The surface covered by this nanobody was made up of a pair of strands, their adjoining loops and the C-terminal helix and tail of the target, a protein of a HicA family toxin-antitoxin system from Streptococcaceae. All structures and binding effects described here were predicted by computation, and none was measured.

Target sequence: MGKEKELQKIKDNPKSVTPERLESLCKKYGFMWKQGTNHSITSHALLEESYPIPRHKPIKPVYVKKVIKMIEKVIELEEGLSDER

Starting nanobody: QVKLEESGGGSVQTGGSLRLTCAASGRTRSIISMGWFRQAPGKEREFVSGIAMRTPLTGYADSVKGRFTISRDNAKNTVDLQMNSLKPEDTAIYYCAARKISAPFEDEDEYAYWGQGTQVTVSS

Backbone model:
Amino acid sequence: MGKEKELQKIKDNPKSVTPERLESLCKKYGFMWKQGTNHSITSHALLEESYPIPRHKPIKPVYVKKVIKMIEKVIELEEGLSDER
Amino acid sequence: QVKLEESGGGSVQTGGSLRLTCAASGRTRSIISMGWFRQAPGKEREFVSGIAMRTPLTGYADSVKGRFTISRDNAKNTVDLQMNSLKPEDTAIYYCAARKISAPFEDEDEYAYWGQGTQVTVSS
């Protein structure tokens, strides 16, 4: 499944997202994902802040929605950088 | 359009320190991240460390955490790798790499620009 379609599916239904599914999507968008004891931490070279996500299953929608917004910000930033190349 | 040149390699004894520098020239403003990789004789090239050029994000291979520190100087267009507490297993050719796309730091195939490498030798 293409990353854009998967992003849209998760946006449409954030309530049933597993940590593994979200990690997979993030990596397709160039995020780094580090799993710790109580939280996973996701980060990206274009974003100032890392984001901790509790390891509970399923992930609460508030965390999923925040990660979606981070992915969307990355898409926007990458579009701006391609004009500078 | 981007050229990378490593310097600072050499020979030290176990426990010693070296500082590598990678100088970037050309169209460097669009570089998203830079990194260091190394290749020991008879082994595959492996990730050492990476740094984002627009944010504070850094990353390290587990084998070098706590001993190596990556930093950048945007005014000089350089990235440094401070290598402390060196061990014989750190002996390798160290390569600087850069890219204009987003990917995890360790994804070697996503780096478009590479230096020629600098030798680091750590003796017992």

Numbering runs sequentially along each chain and follows no antibody scheme. In the starting model, the binder's CDR2 lay along target residues S43 to E48 and reached E84. CDR3 met the target's G30, M32, H44, E78 and R85, while I32 of CDR1 rested on the target's L46 and L81. A script chose the changes, all in the binder, and applied each set to the working design, meaning the best one found up to that point.

## Variant 1: T55L/L57F

With the starting design as the baseline, T55L/L57F lowered predicted affinity sharply. In CDR2, T55 had hydrogen-bonded to the backbone of the target's A45 while nestling against L46, L47 and E48. Binder L57 had lain against the target's M32, S43 and H44.

The variant could not be placed reliably on the target, so its new contacts were unknown. Leucine lacks threonine's hydroxyl and phenylalanine needs more room than leucine, so a lost hydrogen bond and crowding were both plausible causes. Neither change was kept.

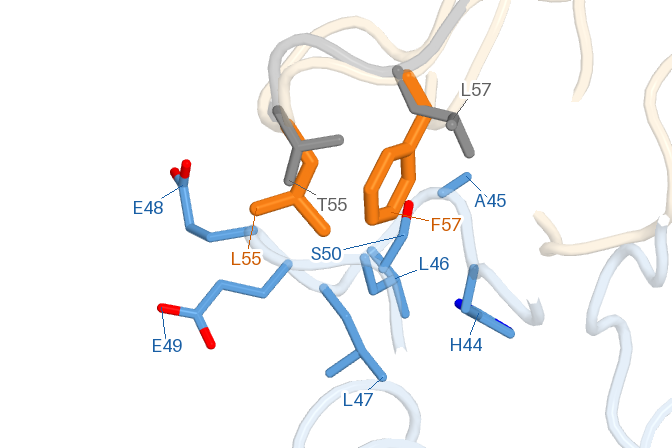
T55L/L57F laid onto the earlier design's pose beside target residues H44 to S50, with old side chains gray, new ones orange and the target's residues blue. Dashes in these pictures mark polar contacts in a single prediction; only those that persist from model to model count as bonds in the text.

## Variant 2: I32L/S102K

Carrying I32L/S102K, the nanobody was predicted to be a much weaker binder than the working design. I32 in CDR1 had made hydrophobic contact with the target's L46 and L81, and S102 in CDR3 had hydrogen-bonded to its H44 and E78.

No dependable binding pose emerged, and the pair was discarded. Lysine might seem a natural partner for E78, but it is far longer than serine and may not have fitted where a small hydroxyl had served. The altered branching at position 32 could also have contributed.

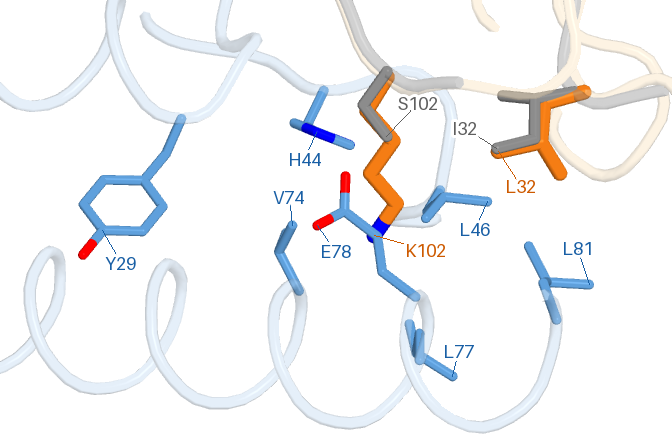
I32L/S102K laid onto the earlier design's pose, near target residues H44, L46, E78 and L81.

## Variant 3: K100I/F105S

The K100I/F105S variant was dropped, with far worse predicted binding. Both positions lay in CDR3, where K100 had formed a backbone hydrogen bond to the target's R85 and F105 had leaned on its M32.

The model gave no trustworthy arrangement for the new complex. An aromatic ring pairs well with methionine's flexible, sulfur-containing side chain, and serine offers little of that surface. Since isoleucine can still hydrogen-bond through its backbone, F105S was the likelier cause, although this variant could not separate the two.

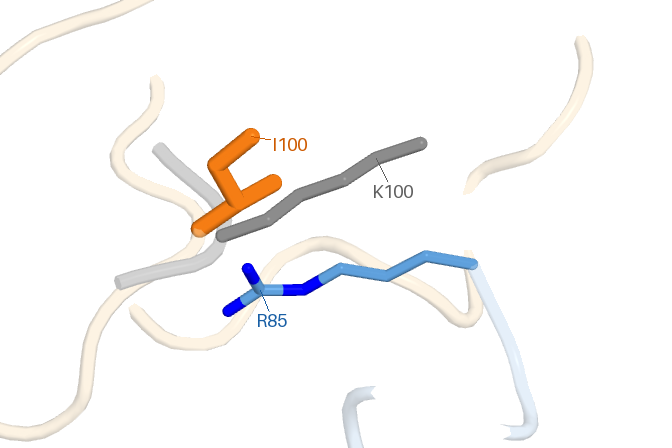
K100I laid onto the earlier design's pose, with target residue R85.

## Variant 4: R29H/I32V

For R29H/I32V, predicted binding moved plainly downward. In CDR1, R29 had only grazed the target's E84, whereas I32 had sat against L46 and L81.

The variant's position on the target was uncertain, and it was set aside. Valine is a carbon shorter than isoleucine and may have covered those leucines less well, while histidine gives up most of arginine's positive charge near an acidic residue. Both replacements of I32 had now fared poorly, but each alongside another change.

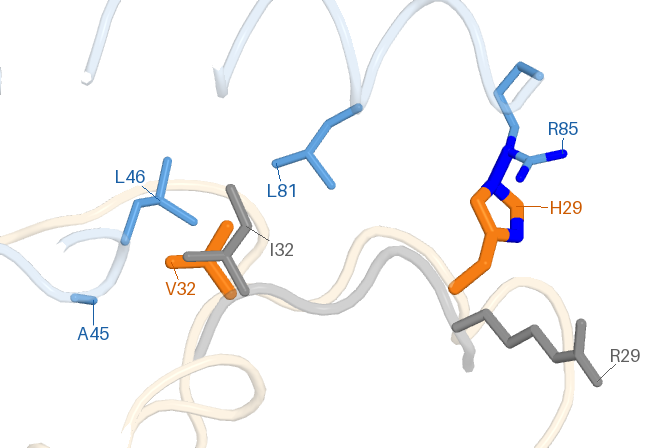
R29H/I32V, with target residues A45, L46, L81 and R85.

## Variant 5: S30T/R99L

According to the prediction, S30T/R99L made the binder better at holding the target. Neither position 30 in CDR1 nor position 99 in CDR3 touched the target consistently, before or after, so the contacts did not explain the gain.

Threonine adds a methyl group to serine, and leucine replaces a long, charged side chain with a hydrophobic one. Either might have influenced how the loops sat. Both changes entered the working design.

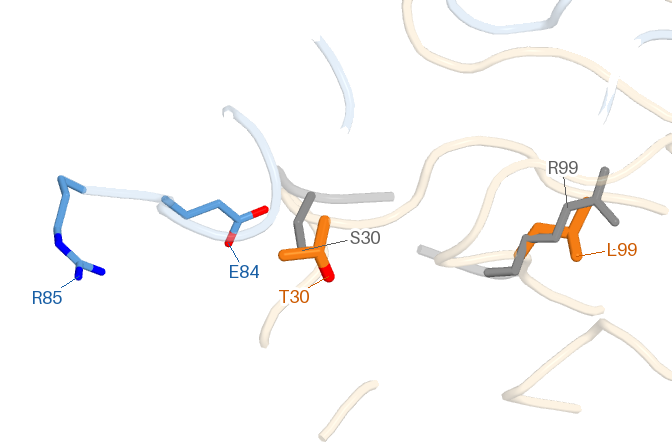
S30T/R99L, with target residues E84 and R85.

## Variant 6: R29S/L57F

Against the updated working design, R29S/L57F reduced predicted affinity severely. Binder R29 had only brushed the target's E84 and R85, while L57 had still rested on M32, S43 and H44.

The variant found no convincing pose and was not kept. L57F had now appeared in two large losses with different partners, which suggested that a rigid ring fitted poorly against this strand and loop. The removal of R29's charge could not be excluded as a cause.

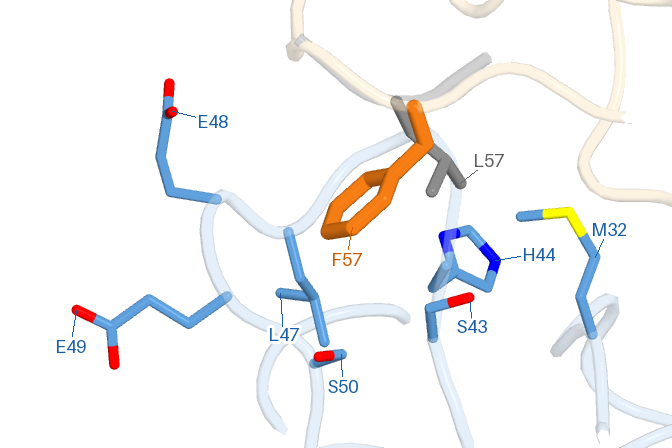
L57F, with target residues M32, S43, H44 and L47 to S50.

## Variant 7: S33F/R54F

With S33F/R54F, the nanobody was predicted to bind about as well as the working design. In CDR1, F33 settled against the target's A45, which serine had scarcely reached. In CDR2, F54 lay against the target's L81, as arginine had.

Elsewhere, binder P104 gained contact with target F31, and binder E106 met M32 and formed a salt bridge with K34. Binder K65 no longer sat near the like charge of K34, but L57 lost its contacts with M32 and H44. These gains and losses may have cancelled, and the working design stayed as it was.

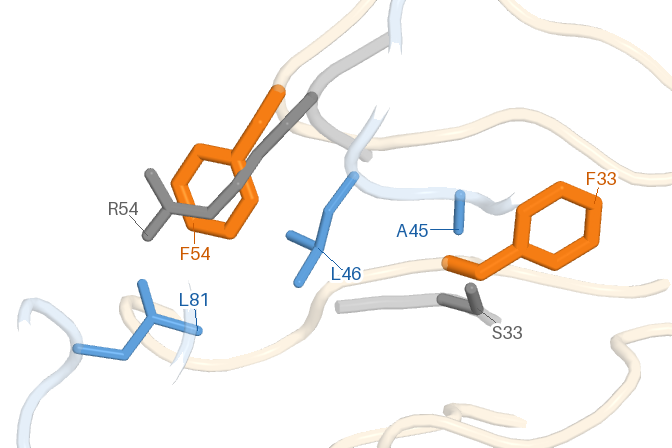
S33F/R54F, with target residues A45, L46 and L81.

## Variant 8: L57K/P104L

The L57K/P104L variant was predicted to bind far worse and was dropped. Binder L57 had covered the target's M32, S43 and H44, and P104 in CDR3 had fitted against its G30.

The new contacts could not be read because the pose was unreliable. Lysine put a charge where a hydrophobic side chain had been. Replacing proline also freed the CDR3 backbone and added bulk opposite a glycine, where the loop could approach closely. Either effect might have been enough.

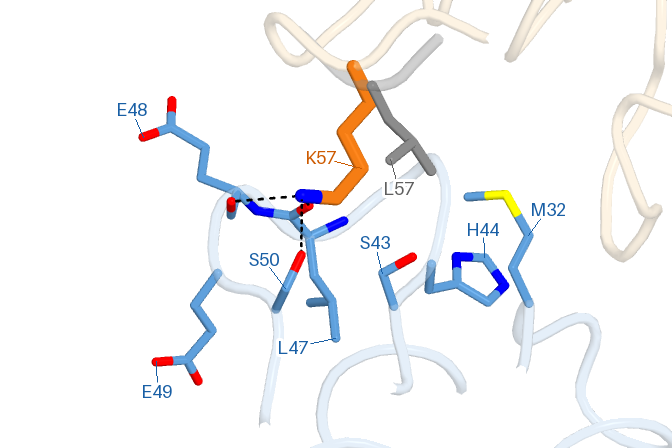
L57K, with target residues M32, S43, H44 and L47 to S50.

## Variant 9: T30S/R54Y

For T30S/R54Y, predicted binding showed no real movement. Binder position 30 stayed out of regular contact with the target. Y54 retained arginine's contact with the target's L81 and also reached L46.

Position 54 had thus accepted two aromatic residues, perhaps because a ring can cover leucine much as arginine's hydrocarbon stem does. The return to serine at position 30 hinted that R99L had mattered more in variant 5, though Y54 could have masked a cost. Neither change was adopted.

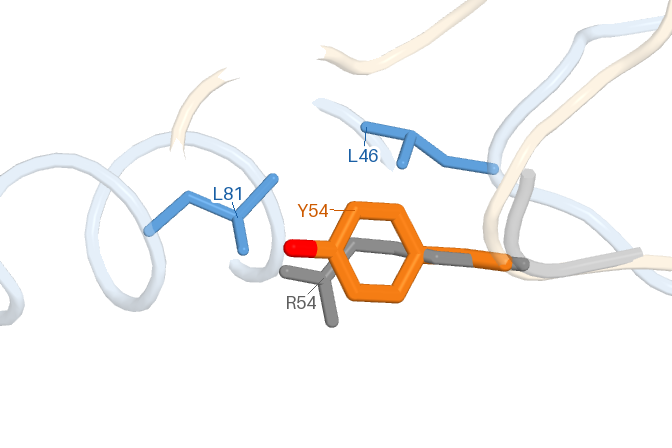
R54Y, with target residues L46 and L81.

## Variant 10: L57I/E106D

In the prediction, L57I/E106D left the binder better able to hold the target. I57 kept leucine's contact with the target's S43 but gave up M32 and H44. Neighbouring binder P56 came to rest on target E48, while S102 lost its close packing with H44. Position 106 in CDR3 made no lasting target contact as either acid.

Isoleucine stays hydrophobic but branches nearer the backbone, which may have let CDR2 settle differently. An indirect effect of the shorter D106 was also possible. Both changes were carried forward.

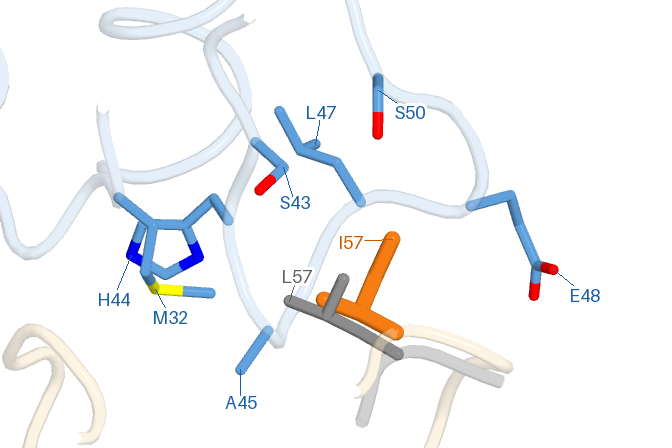
L57I, with target residues including M32, S43, H44 and E48.

## Variant 11: K100I/E110K

Relative to that new working design, K100I/E110K raised predicted affinity. K100 had by then no stable contact with the target, and I100 only skimmed its R85. Position 110, also in CDR3, stayed clear of the target with either charge.

Direct contacts therefore did little to explain the improvement. The pair removed a positive charge near R85 and a negative one from a very acidic stretch of CDR3, possibly improving the loop's shape or electrostatics. Both changes were kept, and the result strengthened the suspicion that F105S had caused the loss in variant 3.

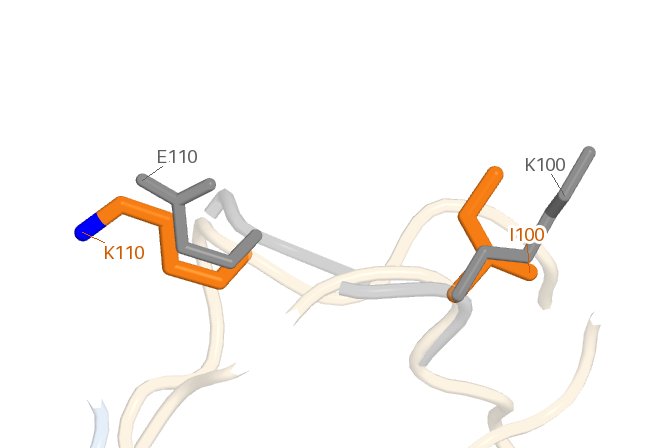
K100I/E110K, with no target residue close enough to be drawn.

## Variant 12: P56K/I100F

Carrying P56K/I100F, the nanobody was expected to be a far weaker binder than the working design. K56 lost the contact that proline had made with the target's E48, and binder I57 came away from S43. F100 formed a backbone hydrogen bond to the target's R85, which isoleucine had only skimmed.

Lysine made no salt bridge with E48 despite their opposite charges. Proline's rigidity may have been holding CDR2 against the target, although F100 could have shared the blame. The pair was discarded.

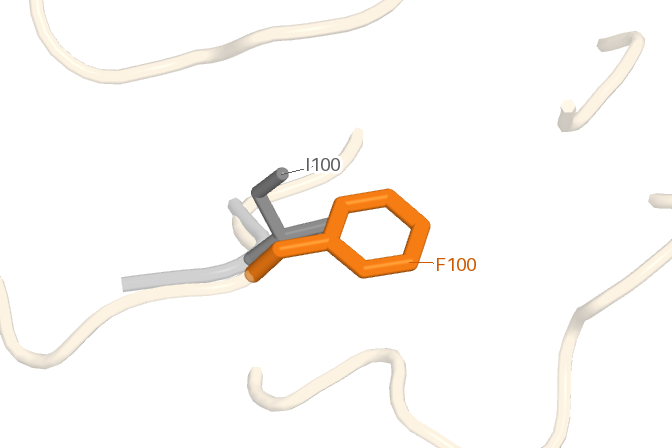
I100F, with no target residue close enough to be drawn.

## Variant 13: T55L/A103T

The T55L/A103T variant was dropped after a steep fall in predicted binding. Binder T55 had still been hydrogen-bonded to the backbone of target A45 and tucked against L46, L47 and E48. A103 in CDR3 had only lightly touched the target's G30 and M32.

No reliable complex was obtained. This second large loss involving T55L supported the inference that the site suited a small side chain with a hydroxyl, though the extra bulk of T103 might also have interfered.

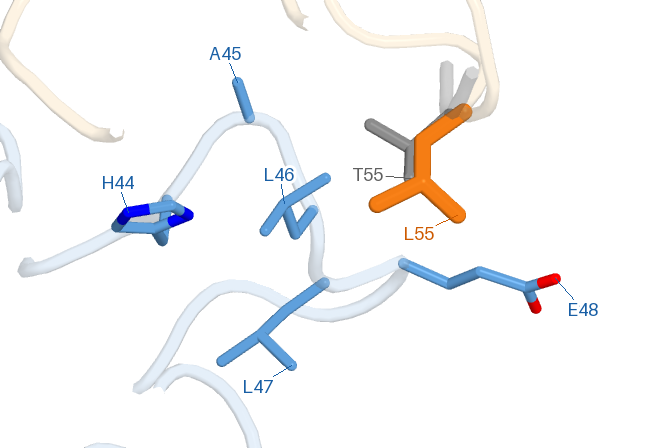
T55L, with target residues H44 to E48.

## Variant 14: S33Y/S102M

For S33Y/S102M, predicted binding went sharply downward. Binder S33 had been at the edge of contact with the target's A45, and S102 had hydrogen-bonded to H44 and E78.

The model could not settle on a pose, and neither change was kept. Since a ring at position 33 had been tolerated in variant 7, suspicion fell mainly on M102, though tyrosine's added hydroxyl might have mattered. Like lysine, methionine is much longer than serine and lacks its hydroxyl.

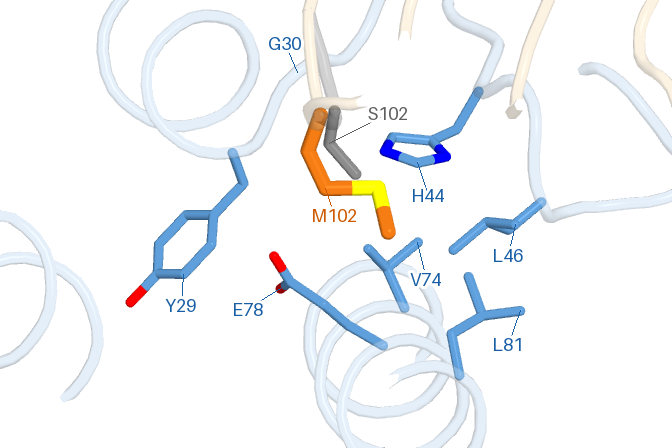
S102M, with target residues including H44, L46, V74 and E78.

## Variant 15: P56H/P104T

According to the prediction, P56H/P104T made the binder much worse at holding the target. H56 stayed against the target's E48 and added a hydrogen bond to its backbone. T104 kept proline's contact with target M32 but lost G30, and binder I57 again left S43.

Elsewhere, binder R27 hydrogen-bonded to the backbone of target E84, R29 formed a salt bridge with E84, and S102 gained a backbone hydrogen bond to E78. These polar additions did not rescue the variant, which was set aside. Removing a proline from each loop may have cost more in shape and rigidity than they supplied.

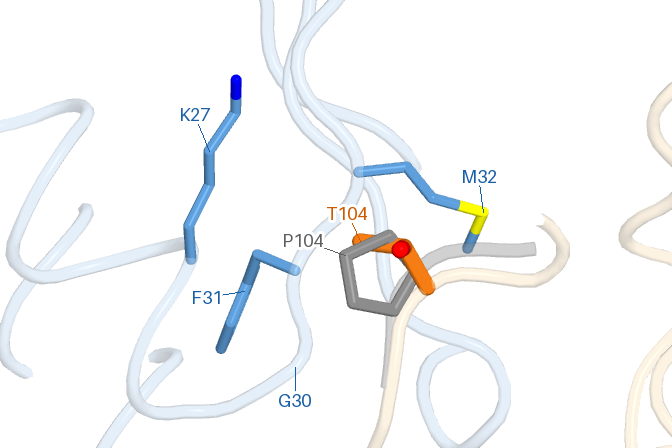
P104T, with target residues K27, G30, F31 and M32.

## Variant 16: T30N/P104V

Measured against the working design only in prediction, T30N/P104V lowered affinity greatly. By this stage, binder T30 lay against the target's R85 and made a backbone hydrogen bond to it, while P104 rested on G30 and M32.

The variant lacked a credible pose and was not kept. Leucine, threonine and valine at position 104 had each accompanied a large loss, consistent with a need for proline's compact ring, although none was tested alone. Asparagine may also have fitted R85 less well than threonine.

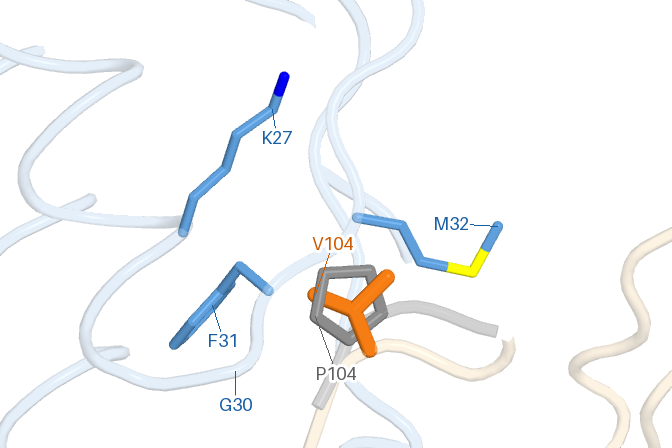
P104V, with target residues K27, G30, F31 and M32.

## The resulting design and what the predictions favor

The best design overall was variant 11, which carried S30T/L57I/R99L/K100I/E106D/E110K. It had a confidently modelled interface and was predicted to bind far better than the starting nanobody.

Final sequence: QVKLEESGGGSVQTGGSLRLTCAASGRTRTIISMGWFRQAPGKEREFVSGIAMRTPITGYADSVKGRFTISRDNAKNTVDLQMNSLKPEDTAIYYCAALIISAPFDDEDKYAYWGQGTQVTVSS

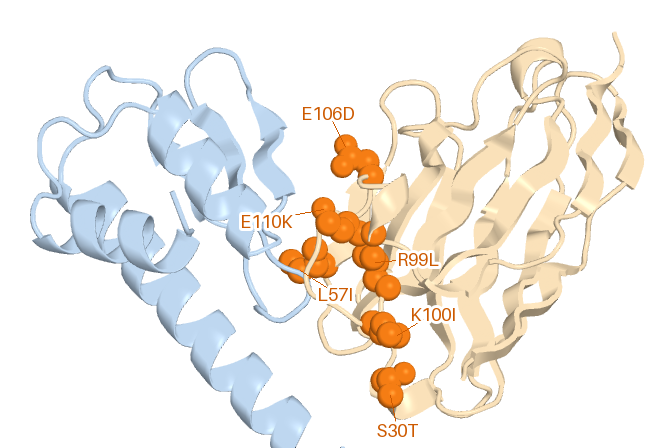
The whole final complex, with the target pale blue, the binder pale orange and side chains that differ from the start shown as orange spheres.

Because changes came in pairs, preferences at single positions remained inferences. In CDR2, the predictions favored a small hydroxyl-bearing T55 against the target's A45 to E48, a rigid P56 on E48 and an aliphatic residue at 57, with isoleucine on S43 in the best design. Position 54 accepted arginine or an aromatic ring on L81, with arginine also pairing with E84 in the final model.

In CDR3, they favored a small hydrogen-bonding S102 at the target's H44 and E78, P104 against G30 and M32, and an aromatic F105 on M32. CDR1 contributed a hydrophobic I32 on L46 and T30 on R85. Near the target's K34, framework D62 formed a salt bridge, while the like charge of K65 remained close by and was never changed.

The predictions argued against replacing either proline, putting leucine at 55, phenylalanine or lysine at 57, long side chains at 102 or serine at 105. Extra contacts alone did not ensure better predicted binding. The gains came with a conservative swap at 57 and with changes at positions that had little direct contact at the time, so the predictions favored preserving the close-fitting core and adjusting the loops around it.